How does a binder hold a site that is ringed with acid but offers mostly small patches of nonpolar surface? The target here is an MmcQ-like protein from an unclassified Phycicoccus. Its site mixes aspartates and glutamates with alanines, a glycine and a few larger nonpolar side chains, so a binder has to satisfy charge and fit closely at once. The binder is a nanobody, which makes its contacts through three loops, CDR1 to CDR3. Every structure and outcome below is computed, and no experiment has checked any of them.

Target: MTGIEDVLRLGTELERSYPVHVRGRLKFRVGQIVYVAFSLDETIMGFAFPRDERAALVAGDPHTFSMPSASDLRFNWVHANLAALDPSEARELVVDAWRMVVPQKVSRAYDLTHPDGPG

Starting nanobody: QVQLVETGGGLVQPGGSLRLSCAASGFLSRRTLMGWARQVPGKGLEWVSYITRTGYADYQDSVKGRFTISRDNAKSTVYLQMNSLKPEDTAVYYCATARLRRWRYGGFDSWGQGTQVTVSS

Folding the sequences together gives this model.
């Protein structure tokens, strides 16, 4: 079972990443790009994910994952039910979302200091 | 850790069909997908198809409409039905596993010994 506290450290510590609150909702950004956003009740995590692969993600585990709202379908974006994730899976999803919004050299630098992945 | 054993390869004429099978044993995490990759002579290992535990399938463009992946969860077995085979499908076919996002660029966790498919007159 995963709550925001399991991933908040990543949102503050991943290179170029910072957390913000927008109308009470926690988001993680790199520059102006939101790559993770939480619902107001903190039960749903939206995160960057390739849109050409998200149907497979949702179909593979529709209890955990769901399609974004209609207005967000054009973006690389998908939703997860946090309670249905374990904390290590949630951290992995956050790191992979962050990789989509940073240069490759930044992503690779993370791998050199985290050979076992997000902890 | 998972062990993967492929069967069903062989020699077939263009336009023919083959069905590959992959028996899996051992542990496979719920987020790891099974599917098929192939080694075409002179090329690296490339993905062919994957299937989720719920039966959702995806294919590389060159095989869409000709190949069908399926699974039997009770037997821990995945199949690849290959129809309308072409000489360019000649390859060693591997049953493989990977996380979804790594599948399309060949970031496989495991693969079996491979089975040769040769499409030739």
């Amino acid at each position: 079972m995963t709550g925001i506290e399991d991933v908040l450290r990543l949102g503050t510590e991943l290179e170029r990443s910072y957390p913000v609150h927008v109308r009470g909702r926690l988001k993680f950004r790199v520059g102006q790009i939101v790559y993770v956003a939480f619902s107001l009740d903190e039960t749903i995590m939206g995160f960057a994910f390739p849109r050409d692969e998200r149907a497979a993600l949702v179909a593979g585990d529709p209890h955990t994952f769901s399609m974004p709202s209609a207005s967000d379908l054009r973006f690389n974006w998908v939703h997860a039910n946090l309670a249905a994730l374990d904390p290590s899976e949630a951290r992995e999803l956050v790191v992979d979302a962050w990789r989509m919004v940073v240069p490759q050299k930044v992503s690779r630098a993370y791998d050199l200091t985290h050979p076992d992945g997000p902890g | 850790q998972v062990q993967l054993v492929e069967t069903g390869g062989g020699l077939v004429q263009p336009g023919g069909s083959l069905r590959l099978s992959c028996a899996a044993s051992g542990f496979l995490s719920r987020r790891t997908l099974m599917g098929w990759a192939r080694q075409v002579p002179g090329k690296g290992l490339e993905w062919v198809s994957y299937i989720t535990r719920t039966g959702y399938a995806d294919y590389q463009d060159s095989v869409k409409g000709r190949f069908t992946i399926s699974r039997d969860n009770a037997k821990s077995t995945v199949y690849l039905q290959m129809n309308s085979l072409k000489p360019e499908d000649t390859a060693v076919y591997y049953c493989a596993t990977a996380r979804l996002r790594r599948w399309r660029y060949g970031g496989f966790d495991s693969w079996g010994q491979g089975t040769q498919v040769t499409v030739s007159s």

Residues are numbered straight along each chain, not by an antibody scheme. In the starting pose, CDR1 of the binder pairs Arg30 with target Glu89, and Arg31 with target Asp61 and Glu89. In CDR2, binder Tyr50 packs on target Ala56, Tyr56 covers Ala55, Ala56 and Ala59, Thr52 packs on Gly60, and the Thr54 side chain hydrogen-bonds to the backbone of Ala59. In CDR3, binder Arg99 pairs with target Glu92, Leu100 packs on Ala56 and Leu57, Arg101 packs on Phe49 and Pro50, and Arg104 pairs with Asp52.

## Step 1: CDR2 and CDR3

Q: What do T52R and Y56D in CDR2, with L100F and R102P in CDR3, do to the starting design?

A: The variant is predicted to bind far worse, so the start remains the best design so far. No reliable pose emerges to show new contacts. Y56D probably hurts, since it swaps an aromatic ring over target alanines for a negative charge in an acidic site. Binder Arg102 had no steady contact to lose.

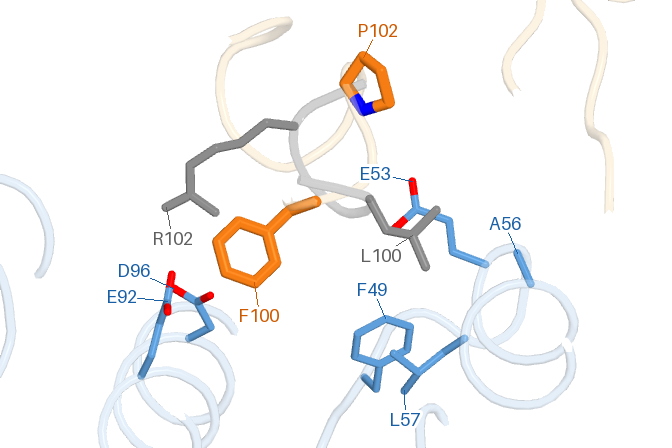
L100F and R102P laid onto the earlier pose, old side chains gray, new ones orange, and target residues including Glu53, Leu57 and Asp96 blue. These views use one predicted model apiece and draw its polar contacts as dashes; the discussion ignores those that don't recur across predictions.

## Step 2: All three loops

Q: How does the design respond to R30S in CDR1, Y50L and Y56E in CDR2, and R101V in CDR3?

A: It is predicted to bind far worse, and none of the edits is kept. The old contacts with target Glu89, the alanines, Phe49 and Pro50 have no dependable replacement in the prediction. One likely problem is Y56E, which again puts negative charge where a tyrosine packed on alanines.

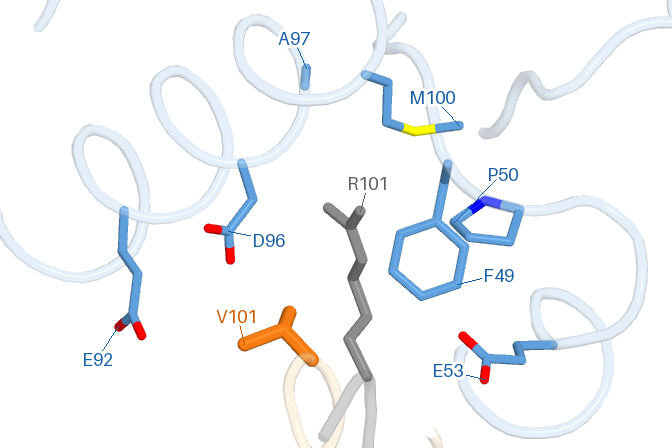
R101V laid onto the earlier pose, near target Phe49, Pro50 and Glu53.

## Step 3: CDR2 and CDR3

Q: What follows from T54N in CDR2 together with L100P and W103F in CDR3?

A: Far worse predicted binding; the best design so far is unchanged. Binder Thr54 and Leu100 had contacts at stake, with target Ala59 and with Ala56 and Leu57, while Trp103 had none that was steady. The new pose is too uncertain to read, and the old contacts don't explain the size of the drop.

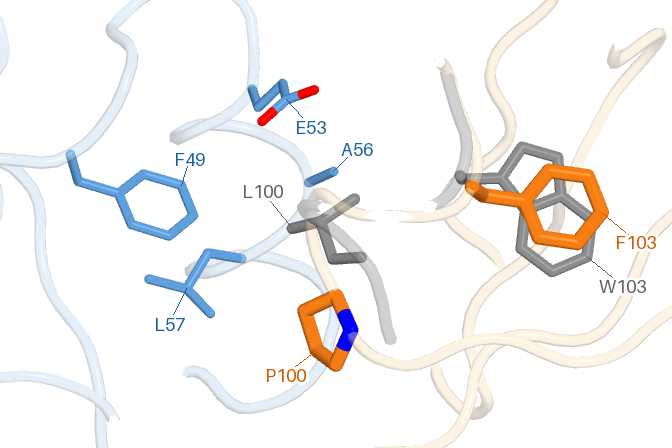
L100P and W103F laid onto the earlier pose, near target Phe49, Glu53, Ala56 and Leu57.

## Step 4: All three loops

Q: What happens with R30K and R31Y in CDR1, Y50T in CDR2 and R102T in CDR3?

A: This variant, too, is predicted to bind far worse and is set aside. R30K keeps its positive charge, but R31Y gives up the one that faced target Asp61 and Glu89, which may matter. Y50T also trades a ring on Ala56 for a small polar side chain. With no settled pose, their shares can't be separated.

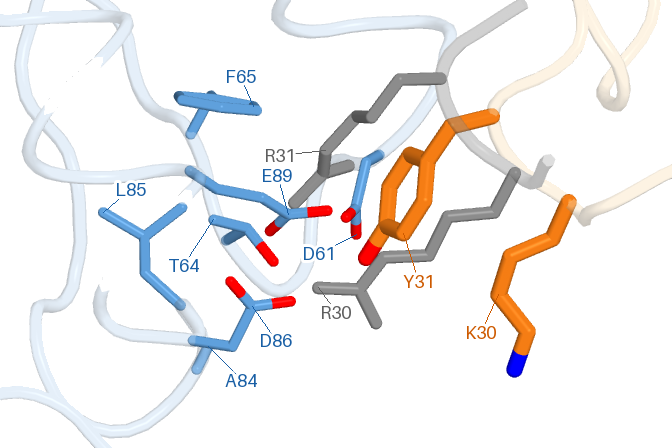
R30K and R31Y laid onto the earlier pose, near target Asp61, Phe65 and Glu89.

## Step 5: All three loops

Q: Does the design gain or lose from R31Y in CDR1, Y56I in CDR2, and L100Y and R104Q in CDR3?

A: It loses heavily: it is predicted to bind far worse, and the best design so far stands. R31Y and R104Q both remove positive charge, one facing target Asp61 and Glu89, the other Asp52. That is a plausible reason, although Y56I and L100Y change the packing on the alanines and Leu57 too, and the new arrangement is unclear.

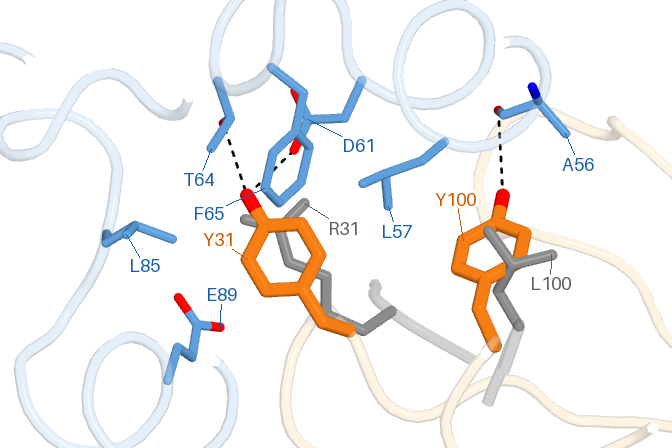
R31Y and L100Y near target Leu57, Asp61, Phe65 and Glu89.

## Step 6: CDR1 and CDR2

Q: What is the effect of R31K in CDR1 with T52I and T54D in CDR2?

A: The variant is predicted to bind far worse, and nothing carries forward. Lysine keeps the charge at position 31, so charge loss is not the explanation there. T54D is a likelier suspect, because it adds negative charge to a site already rich in acid. The prediction settles on no pose that could test this.

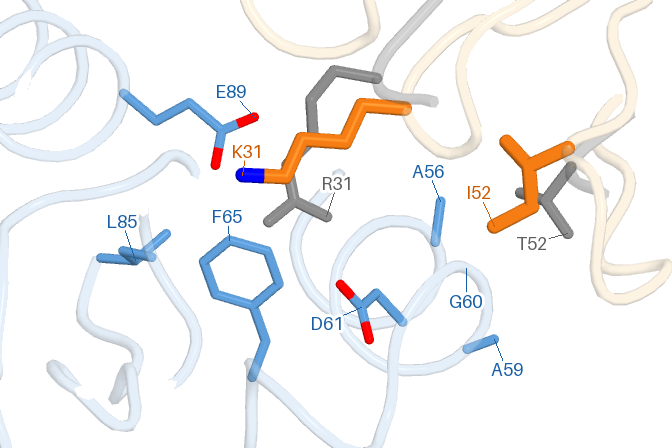
R31K and T52I laid onto the earlier pose, near target Ala56, Gly60, Asp61 and Glu89.

## Step 7: CDR2 and CDR3

Q: How do Y56M in CDR2 and L100I and R104V in CDR3 fare together?

A: Predicted binding is far worse, so the best design so far stays. Y56M and L100I keep nonpolar side chains near target Ala56. R104V, however, replaces the positive partner of Asp52 with an uncharged side chain, which probably costs something. No firm pose shows what the variant touches instead.

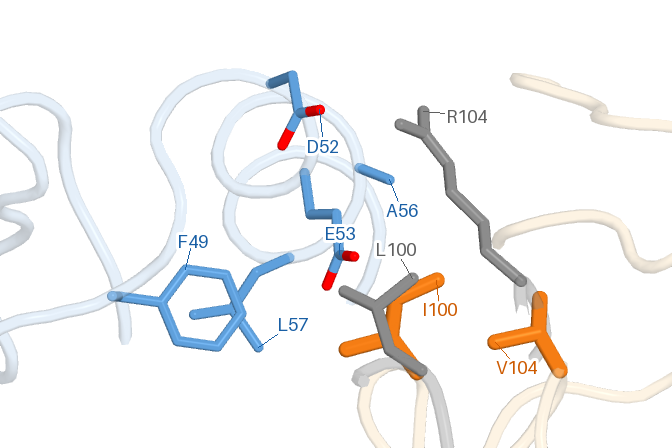
L100I and R104V near target Asp52, Glu53, Ala56 and Leu57.

## Step 8: Four close substitutions

Q: What if each edit stays close to the original: R31K, Y56F, L100M and R104K, across all three loops?

A: The variant is still predicted to bind far worse, and it is dropped. Both positive charges survive, as do an aromatic ring over the target alanines and a nonpolar side chain near Leu57. The contacts therefore don't explain the result, and the pose can't be trusted to add detail.

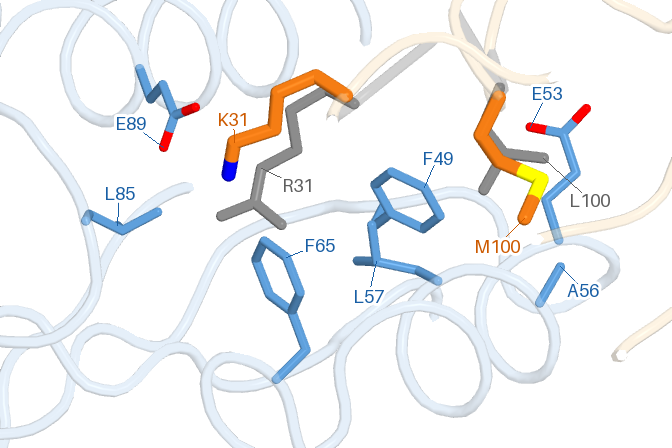
R31K and L100M laid onto the earlier pose, near target Ala56, Leu57, Phe65 and Glu89.

## Step 9: All three loops

Q: What do R31Y in CDR1, Y50F and T54N in CDR2, and R104Y in CDR3 add up to?

A: They add up to a design predicted to bind far worse, and the start remains the best design so far. Two arginines that faced target acids, Asp61 and Glu89 for one and Asp52 for the other, become uncharged, a likely handicap. Y50F and T54N are gentler edits, but no clear pose isolates their effect.

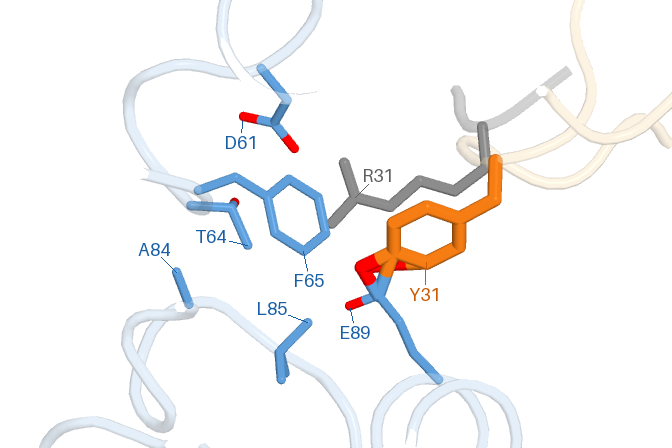
R31Y near target Asp61, Thr64, Phe65 and Glu89.

## Step 10: CDR2 and CDR3

Q: What comes of T54N in CDR2 with R101G, W103F and Y105S in CDR3?

A: The design is predicted to bind far better, and all four edits carry forward. Binder Asn54 keeps the side-chain hydrogen bond to the backbone of target Ala59 and now packs on Gly60. Arg101 gives up Phe49 and Pro50, but Gly101 and Phe103 each make a backbone hydrogen bond to Glu53, which Ser105 only grazes. Thr52 loses its packing on Gly60, and binder Arg102 comes near target Arg99, an unfavorable pairing of like charges. The new hold on Glu53 may drive the gain, but no single edit can be credited.

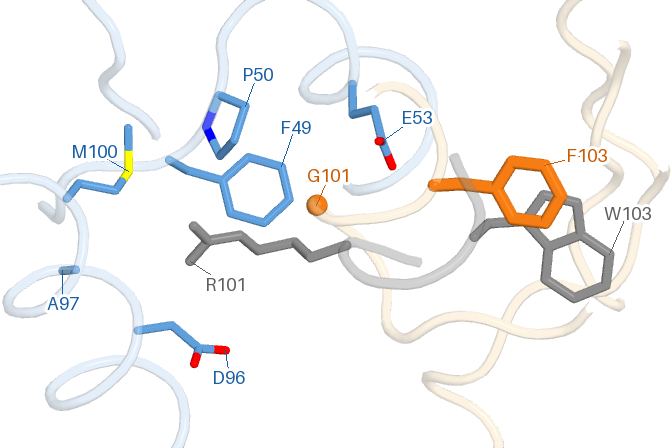
R101G and W103F near target Phe49, Pro50, Glu53 and Asp96.

## Step 11: All three loops

Q: On this new best design, what do R31H in CDR1, Y50W in CDR2 and F103W in CDR3 do?

A: The variant is predicted to bind worse, though not drastically, and the edits are not kept. Binder His31 packs on target Phe65 and hydrogen-bonds to Glu89, but the arginine's salt bridge is gone. Trp50 keeps the contacts of Tyr50 with Glu53 and Ala56, while Trp103 loses the backbone hydrogen bond to Glu53. Arg104 gains a salt bridge with Glu53, yet Arg99 loses its own with Glu92. Weaker charge pairing may explain part of the drop.

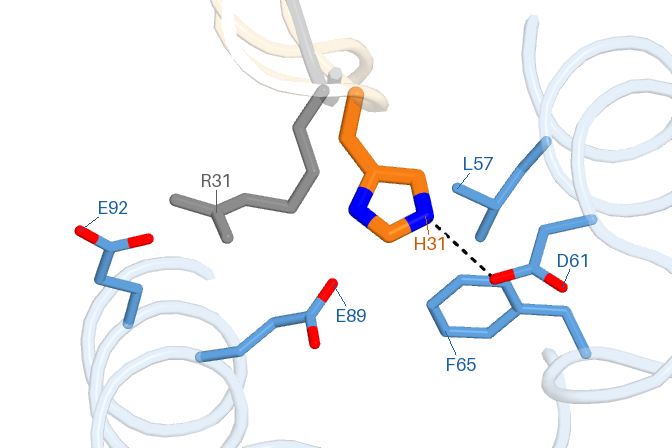
R31H near target Asp61, Phe65, Glu89 and Glu92.

## Step 12: CDR2 and CDR3

Q: How does the best design so far take N54D, Y56F and D58N in CDR2 and G101E in CDR3?

A: It is predicted to bind far worse, and the step 10 design stays in place. G101E brings negative charge to a position that was bonded to target Glu53, so repulsion is a reasonable guess. N54D adds another acid beside Ala59 and Gly60. D58N removes one, near Asp52, without rescuing the design, and no secure pose is found.

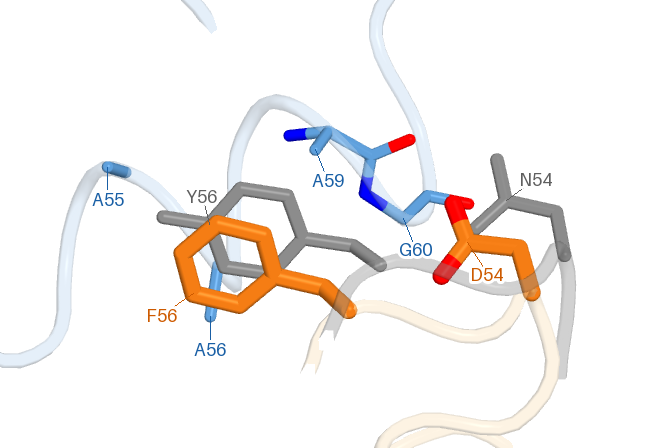
N54D and Y56F near target Ala55, Ala56, Ala59 and Gly60.

## Step 13: All three loops

Q: What is the result of R31N in CDR1, N54Y in CDR2 and L100F in CDR3?

A: Predicted binding falls far below that of the best design so far, which is retained. R31N removes the positive charge paired with target Glu89, a probable cost. N54Y and L100F put larger side chains where Asn54 met Ala59 and Gly60 and Leu100 met Ala56 and Leu57. How they would sit remains unresolved.

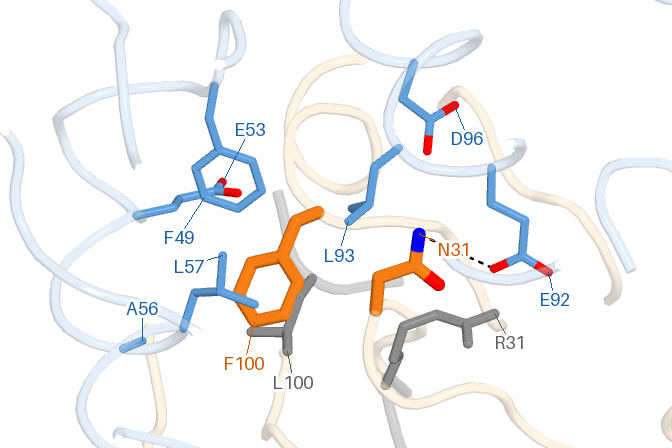
R31N and L100F near target Ala56, Leu57, Glu92 and Leu93.

## Step 14: All three loops

Q: And R31A in CDR1, Y50H in CDR2 and L100Y in CDR3?

A: Again the variant is predicted to bind far worse, and no edit is adopted. Alanine at position 31 cannot pair with target Glu89 as arginine did, which probably contributes. Tyr50 had packed on Glu53 and Ala56, and Leu100 on Ala56 and Leu57; what His50 and Tyr100 do instead is not predicted with any certainty.

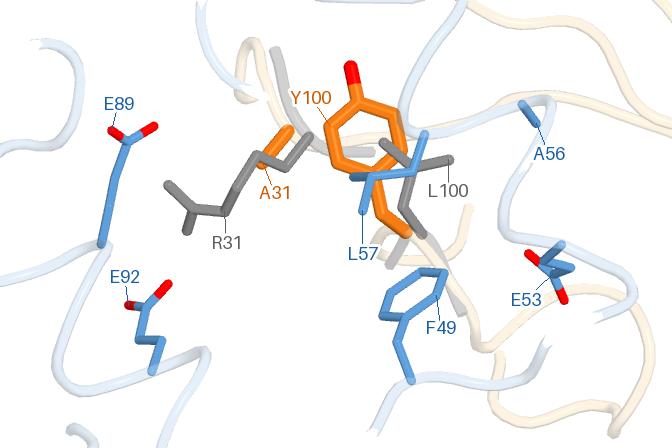
R31A and L100Y laid onto the earlier pose, near target Ala56, Leu57, Glu89 and Glu92.

## Step 15: CDR2 and CDR3

Q: What do T52V and A57P in CDR2 and L100P in CDR3 change?

A: The design is predicted to bind far better, and all three edits carry forward. Binder Val52 packs on target Ala56 and Gly60, which Thr52 only skimmed, perhaps because valine is more nonpolar. Pro100 exchanges Ala56 for Phe49 and keeps Leu57. Position 57 has no steady contact before or after, so any effect of A57P is not visible. L100P also appeared in step 3, on the starting design, with the opposite outcome; the surrounding sequence seems to matter.

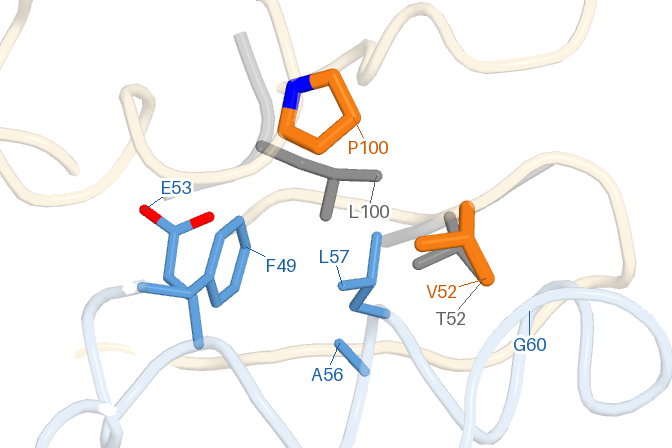
T52V and L100P near target Phe49, Ala56, Leu57 and Gly60.

## Step 16: CDR1 and CDR2

Q: What happens when R31Y and L33M in CDR1 join Y50R and Y56W in CDR2?

A: The variant is predicted to bind worse than the step 15 design, which stays the best. New contacts are plentiful: Tyr31 reaches target Leu57, Phe65, Glu89 and Leu93, Met33 packs on Glu53, Arg50 pairs with Asp52 and Glu53, and Trp56 covers three alanines. But the pose shifts, and binder Asn54 loses its hydrogen bond to Ala59, Val52 its packing on Gly60 and Pro100 its packing on Leu57. Those losses may outweigh the gains.

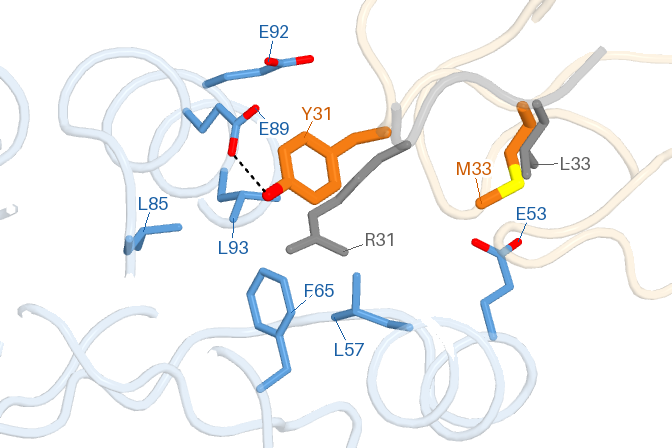
R31Y and L33M, with the old binder laid onto the new pose, near target Glu53, Leu57, Phe65 and Glu89.

## Step 17: CDR2 and CDR3

Q: How do Y50D and V52N in CDR2 and F103R in CDR3 perform?

A: They are predicted to bind far worse, leaving the best design so far untouched. Y50D places negative charge where tyrosine packed on target Glu53 and Ala56, so repulsion is likely. V52N also puts a polar side chain against Ala56 and Gly60. The added arginine at 103 does not offset this, and no credible pose appears.

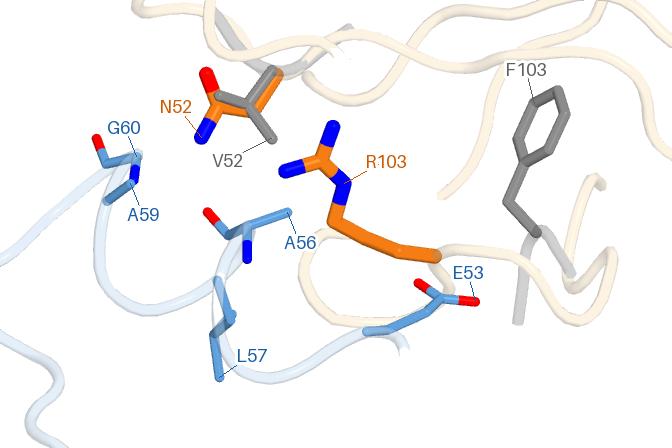
V52N and F103R laid onto the earlier pose, near target Glu53, Ala56, Leu57 and Gly60.

## Step 18: All three loops

Q: What about R31N in CDR1, V52L and Y56E in CDR2, and R104L in CDR3?

A: Predicted binding is far worse, and the edits are discarded. R31N and R104L remove positive charges that paired with target Asp61, Glu89 and Asp52, while Y56E adds a negative one. In an acidic site, that shift in charge is the likeliest reason. The part played by V52L is hidden, as the pose is not well defined.

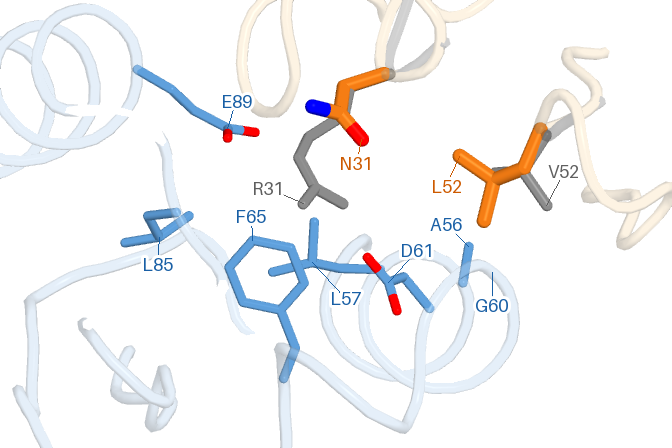
R31N and V52L laid onto the earlier pose, near target Ala56, Gly60, Asp61 and Glu89.

## Step 19: All three loops

Q: Finally, what do L28I in CDR1, V52T and N54D in CDR2, and F103W in CDR3 do?

A: The variant is predicted to bind worse, so the best design so far remains. Thr52 keeps target Gly60 but loses Ala56, and Asp54 loses the hydrogen bond to Ala59 and barely meets Gly60. Trp103 keeps its backbone hydrogen bond to Glu53, Arg30 gains a salt bridge with Glu89, and position 28 touches nothing steadily. The weaker CDR2 contacts probably count most.

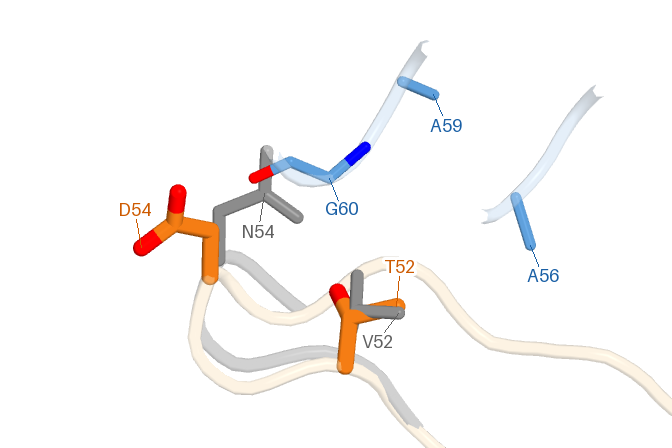
V52T and N54D near target Ala56, Ala59 and Gly60.

## What this target wants from a binder

The best design overall is the one from step 15. It carries T52V, T54N, A57P, L100P, R101G, W103F and Y105S, and is predicted to bind far better than the start.

Final nanobody: QVQLVETGGGLVQPGGSLRLSCAASGFLSRRTLMGWARQVPGKGLEWVSYIVRNGYPDYQDSVKGRFTISRDNAKSTVYLQMNSLKPEDTAVYYCATARPGRFRSGGFDSWGQGTQVTVSS

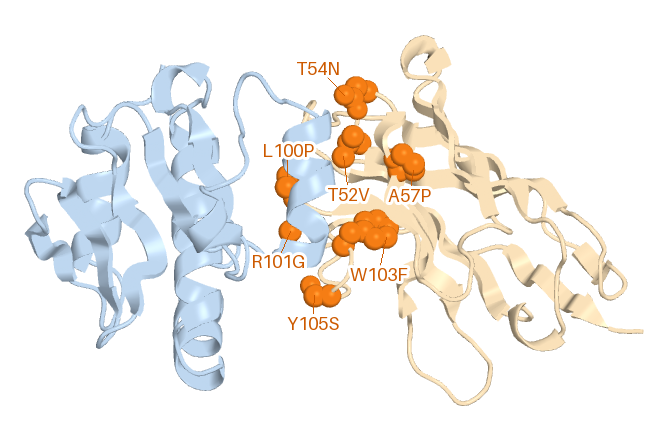
The whole final complex, target pale blue and binder pale orange, with side chains that differ from the start as orange spheres.

The predictions favor positive charge at the edges of this site. Binder Arg31 faces target Asp61 and Glu89, and Arg104 faces Asp52; every replacement tried at either position, even lysine, comes with a worse prediction, though always alongside other edits. Arg99 and Arg102 both pair with Asp96 in the final pose, despite sitting near target Arg99.

In the middle, close fit matters. Tyr50 and Tyr56 pack around the alanines, and no substitute tried at either improves the prediction. Position 52 seems to suit a compact nonpolar side chain such as valine, and position 54 an asparagine that can bond to the backbone of Ala59. In CDR3, Gly101, Arg102, Phe103 and Arg104 hold Glu53 through their backbones, while Pro100 packs on Phe49 and Leu57.

What to avoid is clearest for acid: each variant that puts aspartate or glutamate at position 50, 54, 56 or 101 is predicted to bind worse. Two cautions remain. Edits came in groups, so individual effects are uncertain, and T54N, L100P and W103F fail together on the starting design yet all belong to the final one. An edit is best judged in the sequence that surrounds it.